How can a small helical protein grip a surface where greasy side chains lie among charged and polar ones? Covering nonpolar groups is usually rewarding, but burying a charge without a partner is costly. The site on this cyanobacterial NUDIX hydrolase presents both kinds of chemistry to a 94-residue minibinder.

Target sequence: MAKITTLSIPQSAVIPYRIQDGKLEILLITSSGGKRWIIPKGMIEIFMKPHDSAAKEAWEEAGVVGEVSETPIGTYSYKKSGCTFLVEVFALRVDTVFHHWPEAKIRKREWLSYKQAIKRIEESDLKQILLEFPLHIMSV

Starting binder sequence: EEKKEEREEKKELLEEIFEEAEKVFIRIIEAANSNKEAFIRELRKFDRFFRKFKRYVKPGFEDDDDDDPDDEIIRAFIIFFYKAQKIIKKLIQQ

Folding the sequences together gives this model.
Amino acid sequence: MAKITTLSIPQSAVIPYRIQDGKLEILLITSSGGKRWIIPKGMIEIFMKPHDSAAKEAWEEAGVVGEVSETPIGTYSYKKSGCTFLVEVFALRVDTVFHHWPEAKIRKREWLSYKQAIKRIEESDLKQILLEFPLHIMSV
Amino acid sequence: EEKKEEREEKKELLEEIFEEAEKVFIRIIEAANSNKEAFIRELRKFDRFFRKFKRYVKPGFEDDDDDDPDDEIIRAFIIFFYKAQKIIKKLIQQ
């Protein structure tokens, strides 16, 4: 029986969205290296609930603020440096888009149509969460 | 060459953050049952070190983009912060 040598590290993330002219749009950001399009995410701060920590990442990484769902709409995982990260994903309805934000110099951001956002995302489990996204935001 | 200097500067800074975070964590443990003001003060320091750590590791690390030679140090920091947070949460609940 082999021991598991990797740890599962929790993170939280948001899918930032808006309804523009009756159409659902998703905000994506680039990874810090610029190679991939992703959603805002990060390790959960000690004094925050997961959804609050995810909303803070949206401000820091994407420059957006709004109303974040209190329950996750899905989860996905990825591996980096021998660690497995388990990401809880929340929905963020964006109220305000700021022109200056903490990571503006290292991240690009782009509002995309729902279909374009699905195409842009490479991570299959995250893509699956996005495919189901309209059901989650309409049921609220 | 410029990238090598930047990596060495980043590595040194991360090591400093790690050493100070370990000292703060020890003080949290020492204060937990004896000095509520010190406990709260050291918790705030720990939270600040965690935020500094996230700022320096977030570019490149959290994005599944790179095999960086510094990843072993970053991995150790992540494991430390995760395990420390679990212990701290238990201490707060007591």

Every structure and binding outcome here comes from computation, with nothing measured. Substitutions are made in the binder, and each variant is compared with the template, the best design up to that point.

## Variant 1: P59E

Problem: What does P59E, in binder helix 2, do?

Solution: Predicted binding is improved, and this variant becomes the template. P59 rests against target I106, whereas E59 only grazes target S32. Nearby, binder K58 and E62 gain hydrogen bonds to S32, though other polar links are lost, and binder F53 meets target M43. Removing proline's backbone constraint may let this stretch settle better.

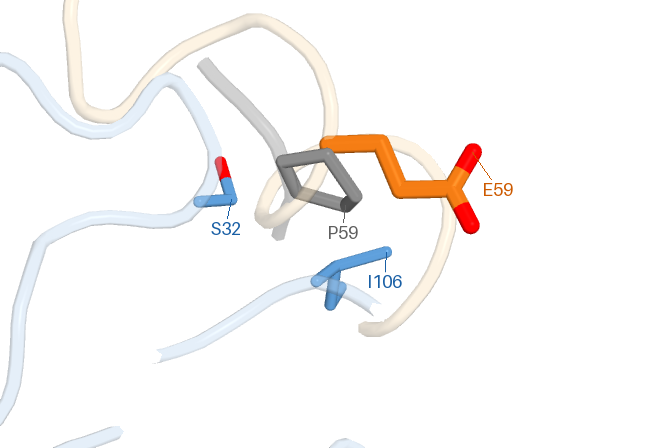
P59E with target S32 and I106, showing the old side chain in gray, the new in orange and target residues in blue. Here and below, any dashes link polar atoms that lie close in one sampled model; the text counts only contacts that most of the models share.

## Variant 2: I78V/K89R

Problem: How does I78V/K89R, in helix 3, fare?

Solution: Predicted binding is essentially unchanged, so the template stays. The smaller V78 still reaches target I9 and F85 and adds M43, while binder F53 and K54 lose their packing against M43. R89 keeps lysine's contact with target I46 and adds hydrogen bonds to the backbone of I44 and E45. Gains and losses may cancel.

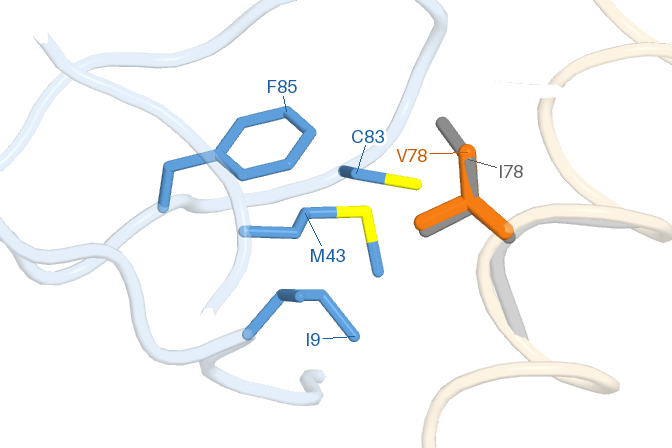
I78V with target I9, M43, C83 and F85.

## Variant 3: R51Y/K89Q

Problem: What follows from R51Y in helix 2 with K89Q in helix 3?

Solution: The pair reduces predicted binding and is dropped. R51 lies against target E45, but Y51 moves to E60, and binder K58 loses its salt bridge there. Q89 hardly reaches target I46, which lysine covers. Removing positive charge near an acidic patch may be the cost, though neither substitution is isolated.

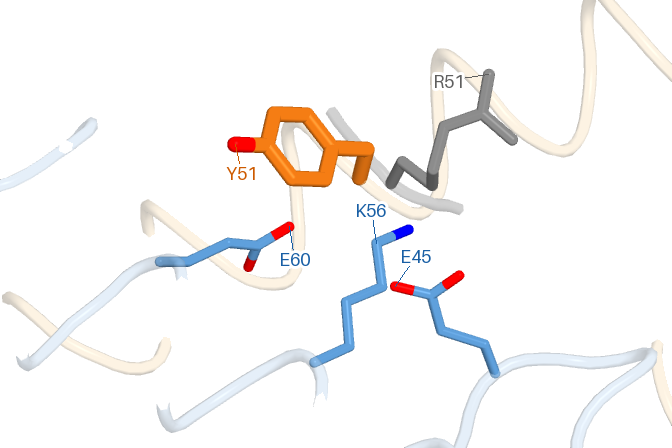
R51Y with target E45, K56 and E60.

## Variant 4: F61K/Q85L

Problem: What happens with F61K in helix 2 and Q85L in helix 3?

Solution: This combination is computed to be unfavorable, and the template is kept. F61 nestles against target K80, S81 and F85, while K61 only brushes S32 and K80. L85 preserves glutamine's contact with target I46. Trading a nonpolar ring for a positive charge near K80 seems the likelier culprit.

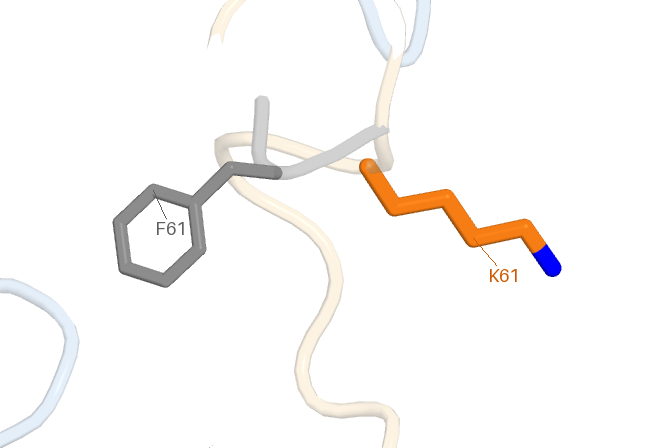
F61K, with the old binder laid onto the new pose and no target residue near enough to draw.

## Variant 5: D71M/I88V

Problem: What is the effect of D71M/I88V in helix 3?

Solution: Predicted binding stays about level, and neither substitution is kept. M71 gives up aspartate's hydrogen bond to target S81, while V88 touches target I46 as isoleucine does. That hydrogen bond appears dispensable, perhaps because water can replace it.

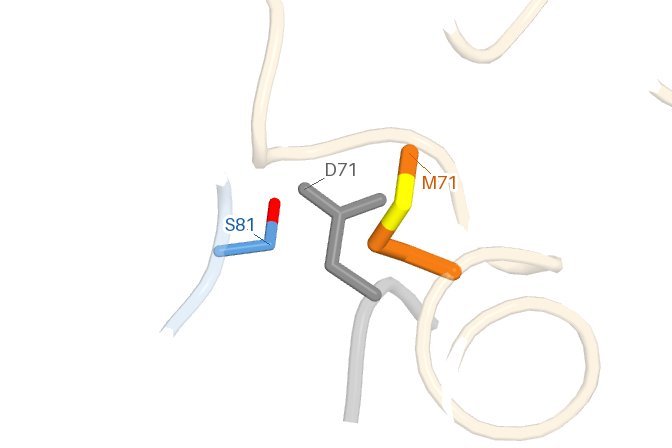
D71M with target S81.

## Variant 6: Q85I/K89R

Problem: How does helix 3 respond to Q85I/K89R?

Solution: Predicted binding is improved, and both substitutions enter the template. I85 replaces a polar amide with hydrocarbon against target I46. R89 exchanges lysine's packing there for hydrogen bonds to the backbone of target E45 and I46. Binder F50 gains contact with I46 as I88 loses it, and binder I92 reaches target F47. A better fit around this loop is plausible, but the credit cannot be divided: K89R also appears in variant 2, with no net gain.

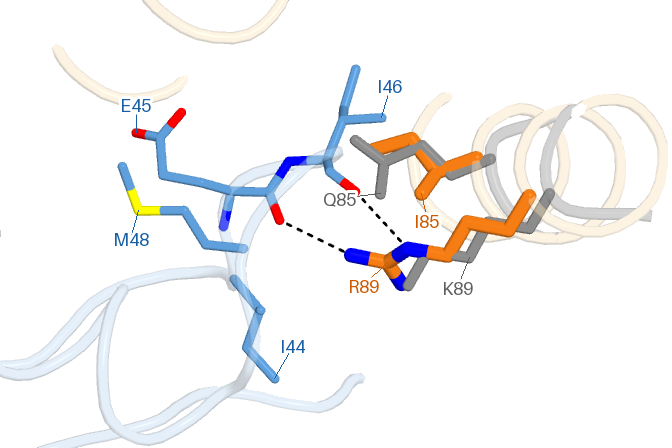
K89R and Q85I with target I44, E45, I46 and M48.

## Variant 7: I74V

Problem: Does I74V, in helix 3, make a difference?

Solution: The substitution is computed to be roughly neutral and is not adopted. Neither side chain holds a lasting contact with the target, so one methyl group probably matters little. A new salt bridge between binder D65 and target K35 brings no evident benefit.

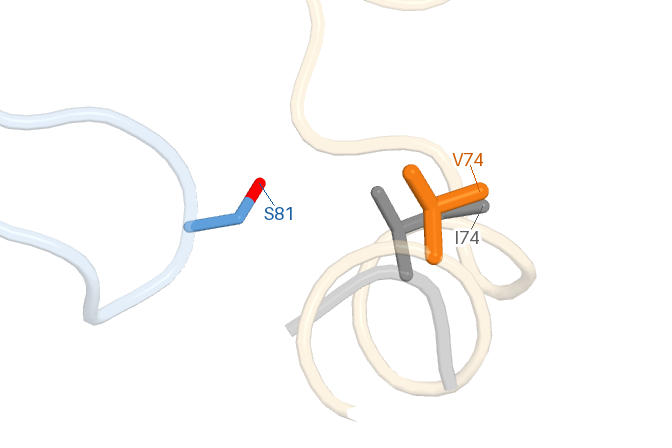
I74V with target S81.

## Variant 8: R44Y/F61L/R75K

Problem: What comes of R44Y and F61L in helix 2, with R75K in helix 3?

Solution: The trio is computed to be favorable and forms the new template. Y44 meets target F47, where arginine has no consistent partner. F61 by now only skims target K80, whereas L61 fits against both K80 and F85. K75 keeps arginine's contacts with target G82 and C83, and binder E62 gains target I38. Added nonpolar contact may explain the gain, although no substitution is tested alone.

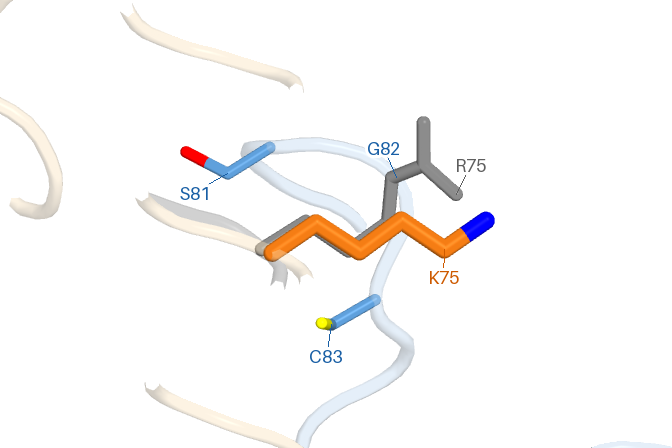
R75K with target S81, G82 and C83.

## Variant 9: K3E/F49L/Y82H

Problem: How does K3E/F49L/Y82H, with one substitution in each helix, compare?

Solution: It leaves predicted binding about the same, and the template stands. Binder positions 3 and 49 do not engage the target before or after. H82 covers target L7, I9 and P10 just as tyrosine does, suggesting that either flat ring can serve.

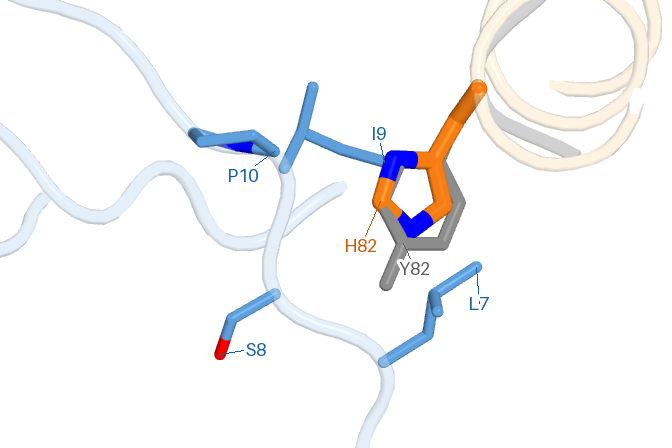
Y82H with target L7, S8, I9 and P10.

## Variant 10: F50T/D63S/I88W

Problem: What results from F50T and D63S in helix 2, with I88W in helix 3?

Solution: Predicted binding is sharply reduced, and the variant is discarded. F50 spans target M43 and I46, but T50 reaches neither, and binder K54 also loses hold of M43. S63 abandons aspartate's links to target S31, G33, K35 and R36 for a backbone hydrogen bond to K80. Bulky W88 meets target F47, where isoleucine only grazes I46. Uncovering the nonpolar patch is a plausible cause, though any of the three could contribute.

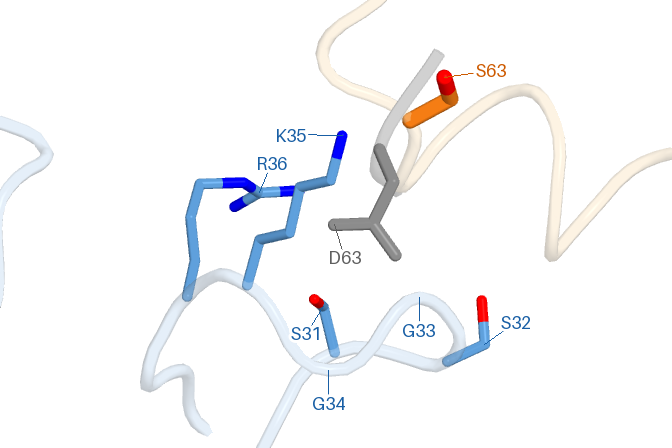
D63S with the target loop from S31 to R36.

## Variant 11: E62Q

Problem: What does E62Q, in helix 2, change?

Solution: Predicted binding is reduced, so E62 stays. The glutamate forms a salt bridge with target R107, hydrogen-bonds to S32 and, through backbone, to R36, and lies against I38. Q62 instead rests by target K80, while binder L61 loses K80 and F85. Since glutamine is similar in size, the negative charge probably helps hold this segment in place.

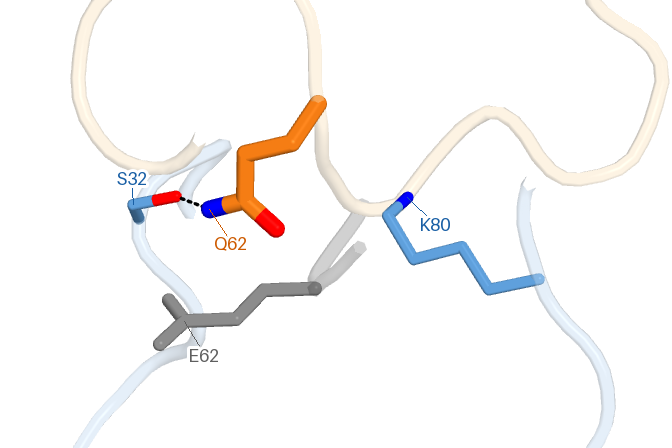
E62Q with target S32 and K80, the old binder laid onto the new pose.

## Variant 12: E62L/D71W/K75H

Problem: How does E62L in helix 2 fare alongside D71W and K75H in helix 3?

Solution: The set is computed to be strongly unfavorable and is dropped. L62 replaces glutamate's network with a backbone hydrogen bond to target K80, and binder D63 loses target S31 and K35. W71 presses against target S81, which aspartate hardly reaches, and H75 retains G82 and C83. Losing the charge at 62 probably contributes, but its share is unknown.

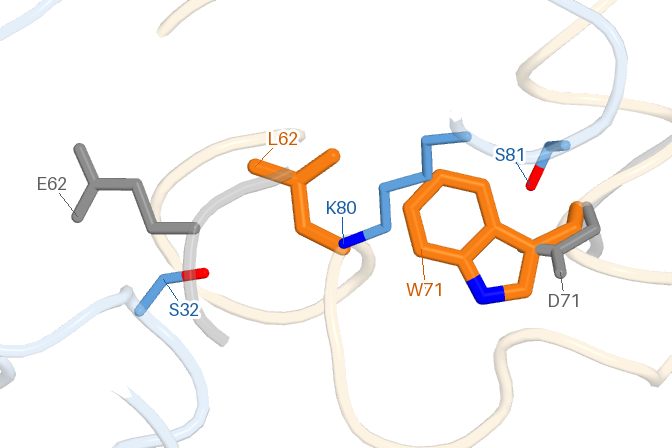
E62L and D71W with target S32, K80 and S81, the old binder laid onto the new pose.

## Variant 13: D63S

Problem: What does D63S do on its own?

Solution: Predicted binding is practically unchanged, and the template is retained. S63 again trades the contacts with target S31, G33, K35 and R36 for a backbone hydrogen bond to K80. Binder D64 takes over the salt bridge to R36, which may compensate. This points to F50T, I88W or the combination as the trouble in variant 10.

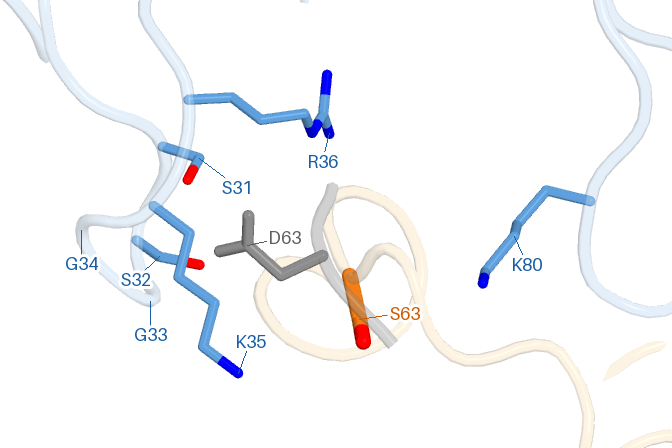
D63S with target S31 to R36 and K80.

## Variant 14: E62D/R89V

Problem: What follows from E62D in helix 2 with R89V in helix 3?

Solution: Predicted binding is greatly reduced, and neither is carried forward. D62 keeps the salt bridge to target R107 and adds K41, but loses the links to S32, R36 and I38. V89 leaves the target, forfeiting arginine's hydrogen bonds to the backbone of E45 and I46. Side-chain reach may matter at both positions, though their effects cannot be separated.

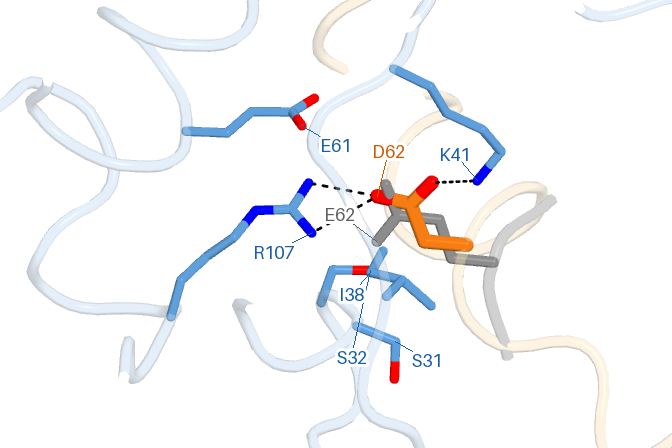
E62D with target S31, S32, I38, K41, E61 and R107.

## Variant 15: I74V/I85V

Problem: What is the effect of I74V/I85V in helix 3?

Solution: The pair is computed to be about neutral, leaving the template in place. Position 74 only brushes target S81 with either residue, and V85 maintains isoleucine's contact with target I46. A smaller branched side chain appears sufficient there.

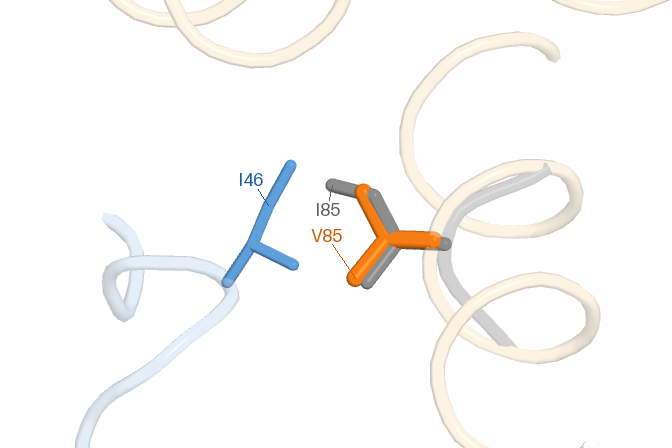
I85V with target I46.

## Variant 16: Y44K/D63S/I74V

Problem: How do Y44K and D63S in helix 2 combine with I74V in helix 3?

Solution: Predicted binding is largely unchanged, so the template remains. K44 loses tyrosine's contact with target F47. S63 again turns from the loop around target G33 toward K80, with binder D64 pairing with R36, and V74 stays at the fringe of target S81. The ring at 44 therefore seems optional.

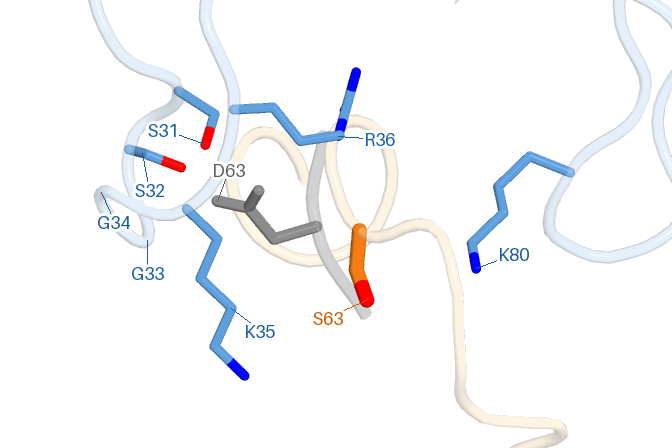
D63S with target S31 to R36 and K80.

## What the target wants

The best design is variant 8, carrying R44Y/P59E/F61L/R75K/Q85I/K89R. Its predicted binding is greatly improved over the start, and its modelled interface is confident.

Final binder sequence: EEKKEEREEKKELLEEIFEEAEKVFIRIIEAANSNKEAFIRELYKFDRFFRKFKRYVKEGLEDDDDDDPDDEIIKAFIIFFYKAIKIIRKLIQQ

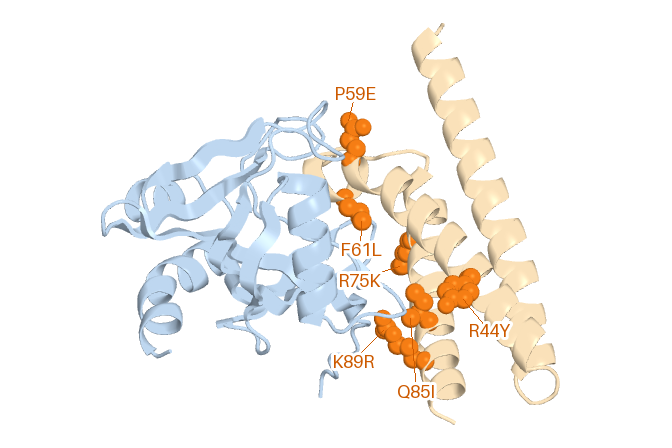
The final complex, with the target in pale blue, the binder in pale orange and side chains that differ from the start as orange spheres.

The predictions favor nonpolar cover for target M43, I46 and F47, supplied by binder residues including F50, I85 and I92, with R89 bonding to the backbone alongside. They also favor leucine at binder 61 against target K80 and F85, and accept tyrosine or histidine at 82 over target L7, I9 and P10. These preferences rest on combined substitutions.

The clearest evidence is for glutamate over proline at binder 59, and for keeping glutamate at 62, facing target S32 and R107. Binder R51, K54 and K58 complement target E45, E61 and E103, and an aspartate at 63 or 64 can meet target R36. Positions 44, 71 and 74 tolerate some change.

The predictions argue against neutralizing E62. Less certainly, they disfavor shortening it, shrinking F50, placing tryptophan at 88 or lysine at 61, and removing the long basic side chains at 51 and 89.